Designing a nanobody against a bacterial GIY-YIG nuclease family protein

A phenylalanine, the only one in the site that concerns us, sits at the end of a strand between a serine and an aspartate. It belongs to our target, a bacterial GIY-YIG nuclease family protein.

The target sequence: MRTCYVYILSSQTRTLYVGVTSDLSRRMAEHRAKIGSRFAAKYNVTRLVHVESFDSISEAIIREKQIKGWRRSKKLALIRMHNPRWRDLADEP

The starting nanobody: QVQLQESGGGLVQAGGSLRLSCAASGSISRIINEGWYRQAPGKQRELLASITSGGGTNYADSVKDRFTISRDNAKNTVYLQINSLKPEDTAVYYCNSRVLRRGVFVPDYWGQGTQVTVSS

Backbone model:
């Protein structure tokens, strides 16, 4: 089994980006360097506000597509459930 | 920094049901995945079901018709409902949490396990 992650990034104005990766550390570094997504780079969407993990890429992709299809209000509700302070989870101890 | 305590195991007749519980304590705000695994003597530990912090669920094909994972956020407890039990389901059942830490390091935490024994 291979651990995969579905994540949500946020800008200061709460513009959201949903992604999937098998290497969360590398992918966050890519986003901060503005590599690999023109949308995230354009809107400075780098704060990691939500993470879910899966044991297969196929399940992670299904979840990513599900979340991408949600209205913005539903995405915000998901984030608020476990991260109401909108902290960057990559920088948490 | 996360402690997991399983409960709900025991002896049950084939065809029966049990509800396993996994109570989490400690630094639980950073749990991003919880799962149930089992290990029979002489076999490798296998994933049965998992649930993400956002409610996404996943099941092993061998159990998806009979097992249901759920989470009660108020109690910080994850459940595994195990139905239509067979002697082949006899094993120690473990819960697991994956926790997001600084630098996006994701260590696992395991409970001690609870025995499920299914008699014919």
């Amino acid at each position: 089994m291979r651990t995969c992650y579905v994540y949500i990034l946020s800008s200061q104005t709460r513009t959201l980006y949903v992604g999937v990766t098998s290497d969360l550390s590398r992918r966050m570094a890519e986003h901060r360097a503005k590599i690999g997504s023109r949308f995230a780079a354009k809107y400075n969407v780098t704060r990691l506000v939500h993470v879910e993990s899966f044991d297969s890429i196929s399940e992670a992709i299904i979840r990513e597509k599900q979340i991408k299809g949600w209205r913005r209000s539903k995405k915000l509700a998901l984030i608020r459930m476990h991260n109401p302070r909108w902290r960057d989870l990559a920088d948490e101890p | 920094q996360v402690q997991l305590q399983e409960s709900g195991g025991g002896l049950v007749q084939a065809g029966g049901s049990l509800r396993l519980s996994c109570a989490a304590s400690g630094s639980i705000s950073r749990i991003i995945n919880e799962g149930w695994y089992r290990q029979a003597p002489g076999k490798q530990r296998e994933l049965l079901a998992s649930i993400t912090s956002g409610g996404g669920t996943n099941y092993a094909d061998s159990v998806k018709d009979r097992f249901t994972i759920s989470r009660d956020n108020a109690k910080n407890t994850v459940y595994l409902q195990i139905n239509s039990l067979k002697p082949e389901d006899t094993a120690v059942y473990y819960c697991n949490s994956r926790v997001l830490r600084r630098g996006v390091f994701v260590p696992d935490y395991w409970g001690q396990g609870t025995q499920v024994t299914v008699s014919s």

Every structure and binding outcome here is computed, and nothing has been measured. Residues are numbered sequentially along each chain, without an antibody scheme. Each trial mutates the template, meaning the best design so far.

1. What does R98->Y, in the binder's CDR3, do to the starting design? It is predicted to impair binding. A positive side chain becomes a neutral aromatic one, but neither version can be placed reliably on the target, so contacts cannot tell us why.

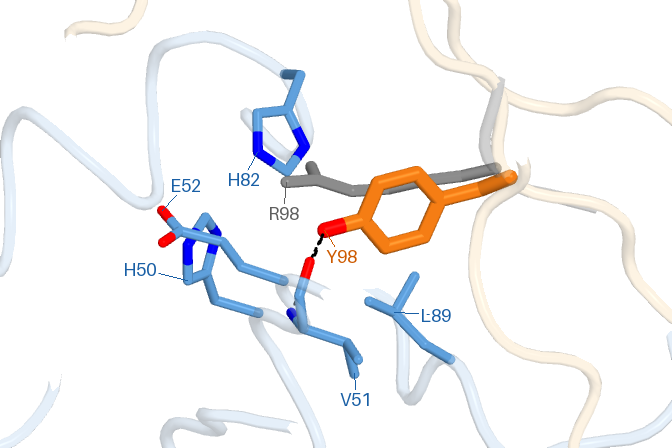
R98->Y in an overlay near target H50, E52 and H82, with the old side chain gray, the new one orange and target residues blue. Dashes in these pictures mark polar contacts in a single prediction; a bond that most other predictions lack is treated as absent in the text.

2. How about R30->H/I32->R/S53->Y, across CDR1 and CDR2? The set is predicted to be deleterious. It moves a positive charge along CDR1 and adds bulk to CDR2, with no dependable pose to interpret.

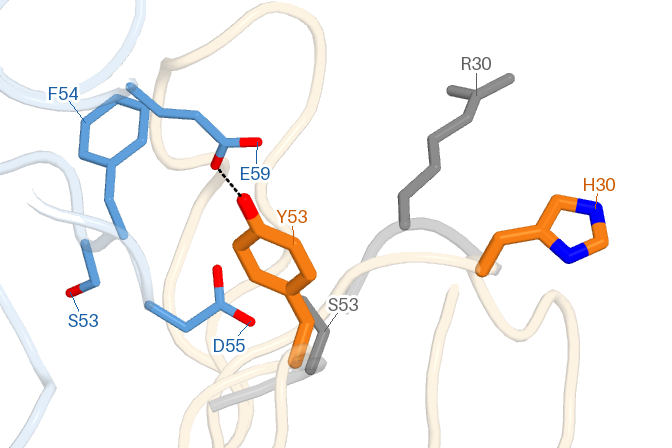
S53->Y and R30->H, overlaid near target F54, D55 and E59.

3. What happens with R98->Q? Glutamine is predicted to impair binding. Both replacements here remove a positive charge, so that charge may matter, although the pose remains uncertain.

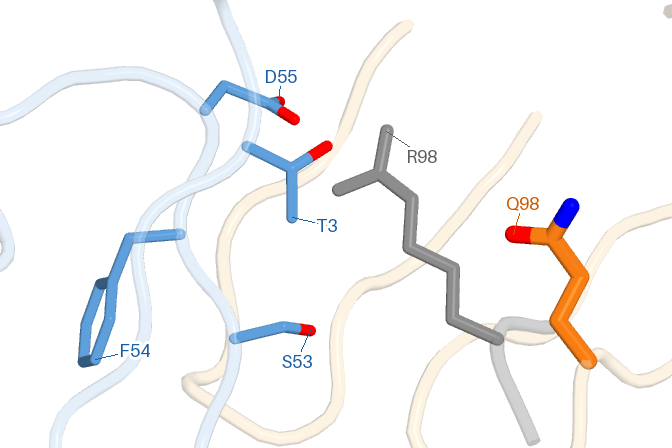
R98->Q beside target S53, F54 and D55.

4. What should we expect from I32->Y/G56->R/R101->Y, one mutation in each CDR? Together they are predicted to be deleterious. Tyrosine and arginine are common in antibody interfaces, but these placements yield no clear binding mode.

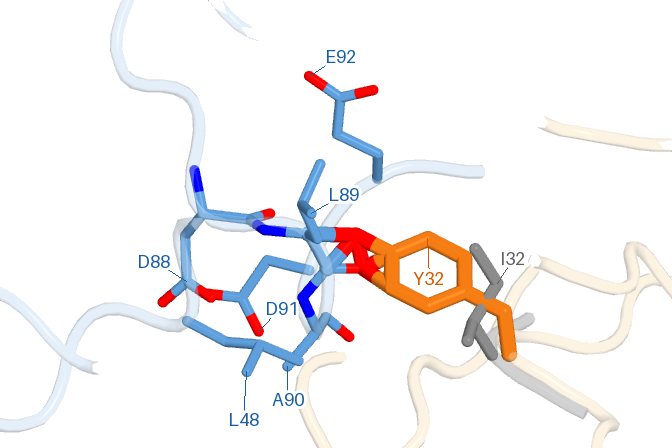
I32->Y, overlaid near target L48, L89 and E92.

5. Where does R30->V/L100->F/R102->K take us? It is predicted to impair binding, and the starting design remains the template. CDR1 loses a charge and CDR3 gains a ring, again without trustworthy contacts to explain the result.

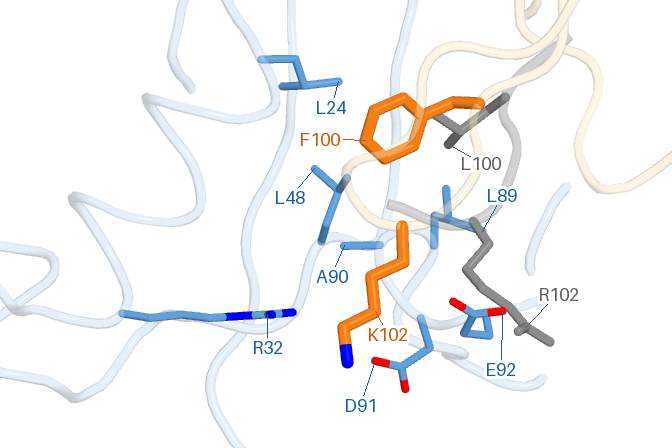
L100->F and R102->K near target L24, L89 and E92.

6. And R30->H/S53->P, in CDR1 and CDR2? This pair is predicted to improve binding and becomes the template. A definite pose emerges: binder H30 rests on target L89, while binder P53 lies against target E52 and H82 and hydrogen-bonds through its backbone to target R63. Proline restricts the backbone and may hold CDR2 in a suitable shape, though this trial cannot divide the credit.

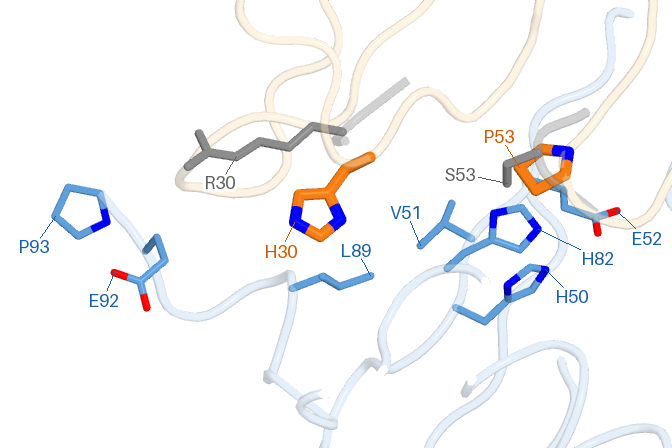
S53->P and R30->H with target E52, H82 and L89.

7. What follows from P53->S/G103->H, in CDR2 and CDR3? The combination is predicted to be deleterious, so it is dropped. The serine trades proline's contacts for hydrogen bonds to target H82 and the backbone of target V51. Binder H103 forms a backbone hydrogen bond with target A90, which glycine only grazed, and binder V104 reaches target M28. Perhaps the new bonds fail to repay the lost packing, since polar groups must first give up water.

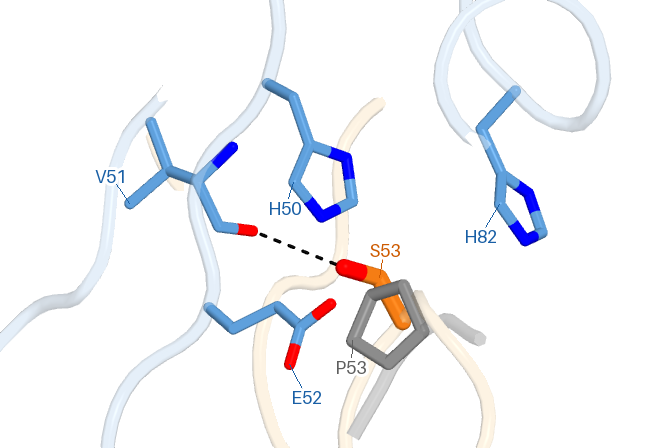
P53->S among target V51, E52 and H82.

8. Do two added methyl groups, G56->A/G103->A, make a difference? They are predicted to be about neutral, and the template stays. In CDR2, binder A56 packs against target F54 and R63, where glycine only brushed R63. In CDR3, A103 has no lasting contact. Binder V104 also loses target L24 and S25, and binder L47 loses target D55. A gain in one loop may be cancelling losses elsewhere.

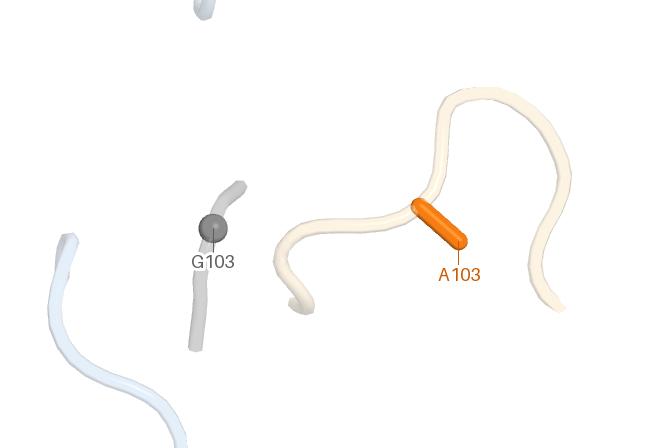
G103->A in an overlay, with no target residue near enough to draw.

9. How does the binder take two beta-branched residues, I32->V/P53->T? They are predicted to impair binding severely and are discarded. In the template, binder I32 in CDR1 touches target Y5, V51 and S53 and pairs its backbone with that serine, while binder P53 meets target E52 and H82. The variant has no reliable pose, and either mutation could be responsible.

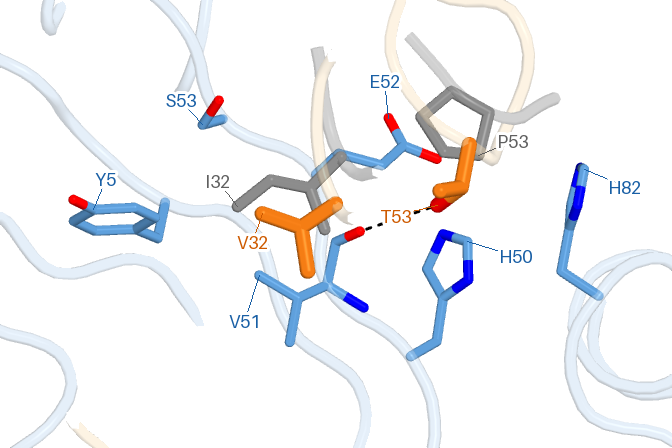
P53->T and I32->V near target Y5, V51, E52 and H82.

10. What about G56->V alone? It is predicted to improve binding greatly and joins the template. Valine lies against target F54 and R63, where glycine hardly reached. Binder G54 gains a backbone hydrogen bond to target E52, and binder R102 meets target D91. A branched hydrocarbon plausibly suits the phenyl ring and arginine's aliphatic stem. Alanine made the same CDR2 contacts in trial 8, where its smaller size or the accompanying mutation may have limited the benefit.

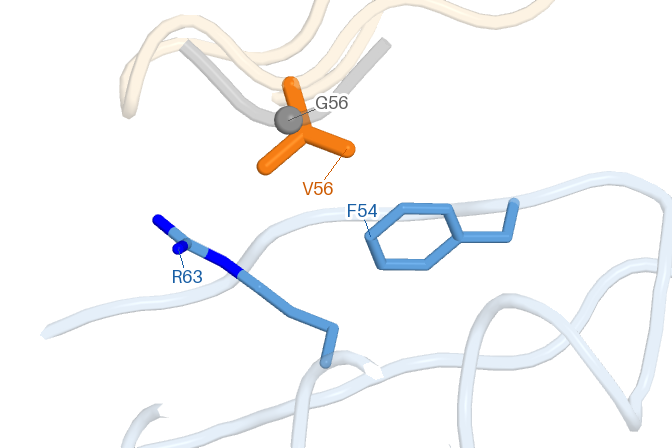
G56->V beside target F54 and R63.

11. What comes of I32->Q/G55->L/N58->L? The trio is predicted to be strongly deleterious, and the template is unchanged. In CDR1, polar glutamine replaces the isoleucine lying on target Y5 and V51. In CDR2, leucines replace a glycine at the edge of target E52 and an asparagine against target E59. The pose becomes uncertain, so mismatched polarity is only a possible reason.

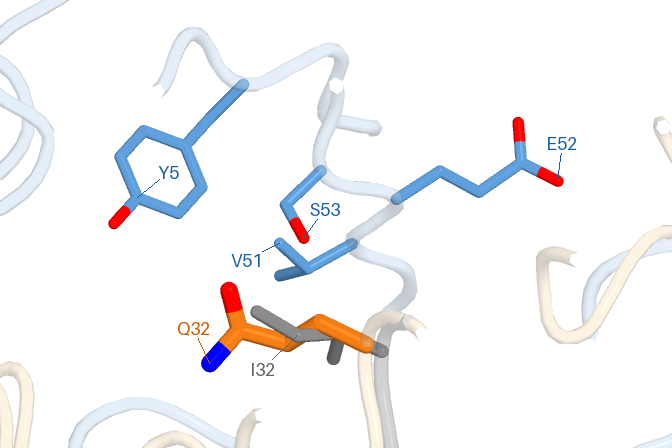
I32->Q near target Y5, V51 and S53.

12. How does I28->T/E34->M/T57->A fare, with two mutations in CDR1 and one in CDR2? It is predicted to be beneficial, and all three are carried forward. None of these positions holds a steady target contact before or after, but their neighbours shift. Binder S29 meets target R87, and binder H30 hydrogen-bonds to the backbone of target L89 and D91, while binder I32 lets go of target Y5 and S53. The effect seems indirect, perhaps through the shape of CDR1, and cannot be assigned to one mutation.

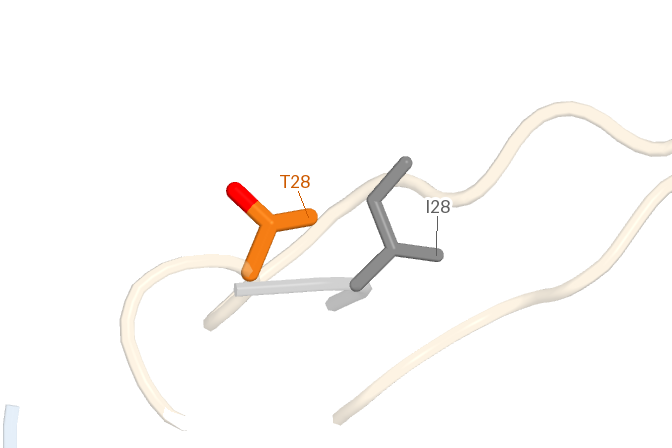
I28->T, with no target residue within drawing distance.

13. What do two lysines, S29->K/R102->K, bring? They are predicted to impair binding sharply and are not kept. In CDR1, S29 hydrogen-bonded to target R87, whereas K29 sets a positive charge beside it. In CDR3, K102 touches target E92 but lacks the arginine's backbone hydrogen bond to it. Charge repulsion is a likely contributor, though it is not tested alone.

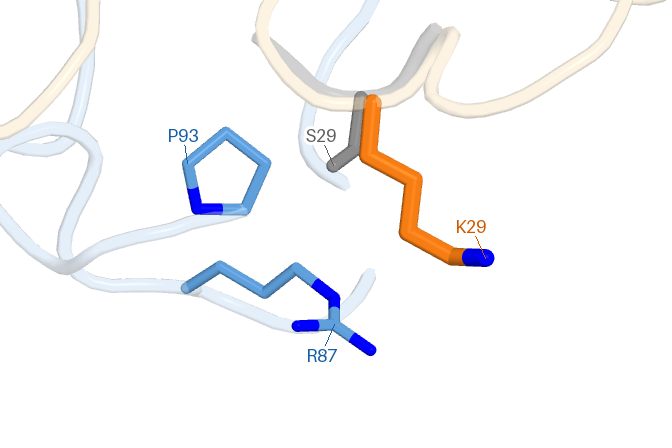
S29->K next to target R87 and P93.

14. And if two CDR3 residues swap places, as L100->R/R102->L? The swap is predicted to be highly deleterious, so the template stands. Binder L100 had rested on target L89, and binder R102 had made a backbone hydrogen bond to target E92; now no convincing pose remains. The composition is identical, which suggests that the placement of charge and hydrocarbon matters.

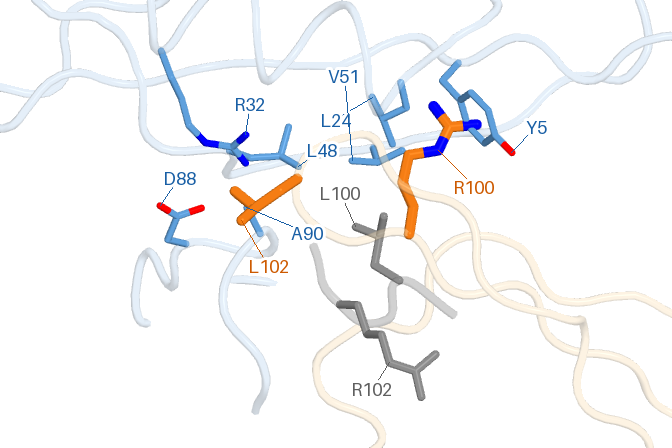
L100->R and R102->L, overlaid near target L24, L48 and A90.

15. What is your guess for H30->N/I32->V/G103->S, in CDR1 and CDR3? This set is predicted to impair binding greatly and is left behind. Binder N30 keeps the hydrogen bond to target L89 and adds one to R87, but loses histidine's bond to target D91 and its packing on L89. Binder V32 keeps target V51 and adds E52. Binder position 103 switches its backbone partner from target A90 to S25. Both loops may be displaced, with no single culprit identifiable.

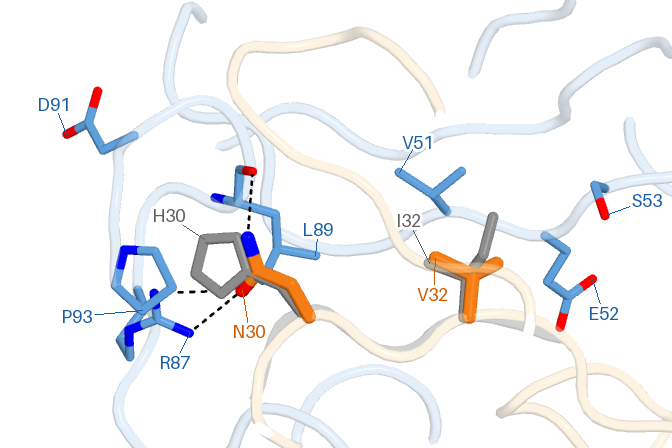
H30->N and I32->V with target V51, R87, L89 and D91.

16. What does P53->G do by itself? It is predicted to be strongly deleterious, and proline stays. The ring packed against target H50, E52 and H82, whereas glycine offers only a backbone hydrogen bond to H82. Some contacts appear elsewhere, but binder S29 loses target R87 and binder H30 loses its bonds to the target backbone. Proline probably supplies both shape and stiffness, consistent with the setbacks of the variants carrying serine, threonine or tyrosine here.

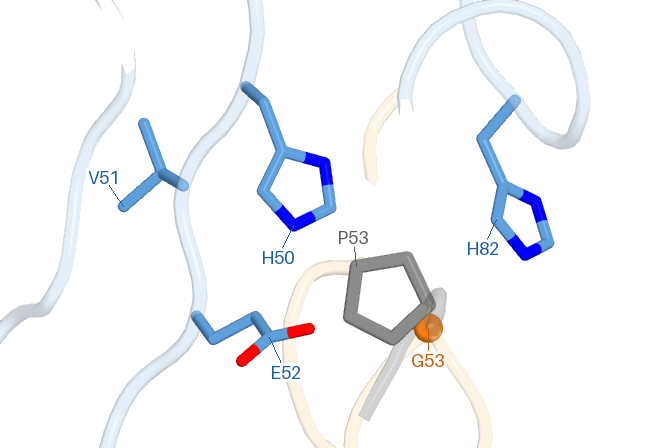
P53->G among target H50, E52 and H82.

The best design is therefore the template from trial 12, carrying I28->T/R30->H/E34->M/S53->P/G56->V/T57->A. It is predicted to bind far better than the start, with a confidently modelled interface.

Its sequence: QVQLQESGGGLVQAGGSLRLSCAASGSTSHIINMGWYRQAPGKQRELLASITPGGVANYADSVKDRFTISRDNAKNTVYLQINSLKPEDTAVYYCNSRVLRRGVFVPDYWGQGTQVTVSS

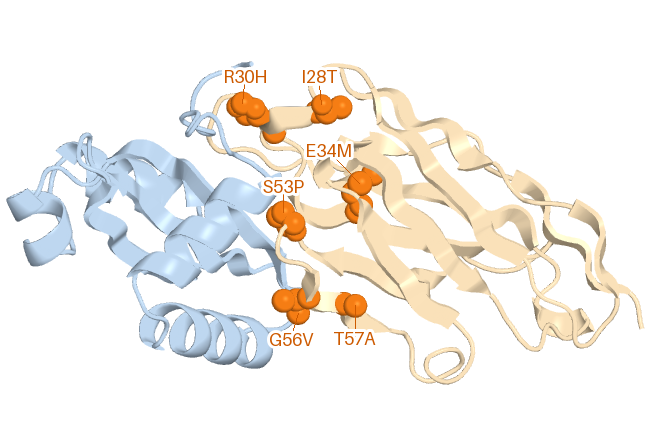
The whole final complex, with the target pale blue, the binder pale orange and side chains that differ from the start as orange spheres.

So what does this target want? The predictions most clearly favor two compact, nonpolar residues in the binder's CDR2, each tested alone: proline at 53 against target H50, E52 and H82, and valine at 56 against target R63. Beside them, binder T52 and G54 hydrogen-bond to target E52.

Elsewhere, support comes mainly from combined mutations and modelled contacts. In CDR1, the predictions favor a small hydrogen-bonding residue at 29 for target R87, histidine at 30 for the target backbone at L89 and D91, and isoleucine at 32 on target V51. In CDR3, they favor arginines at 98 and 101 for salt bridges to target D55 and E92, leucine at 100 on target L89, and R102 and G103, whose backbones bond to target E92 and A90.

They argue against putting positive charge beside target R87, neutralizing binder R98, exchanging CDR3's leucine and arginine, or giving up the CDR2 proline, even when new hydrogen bonds appear in return.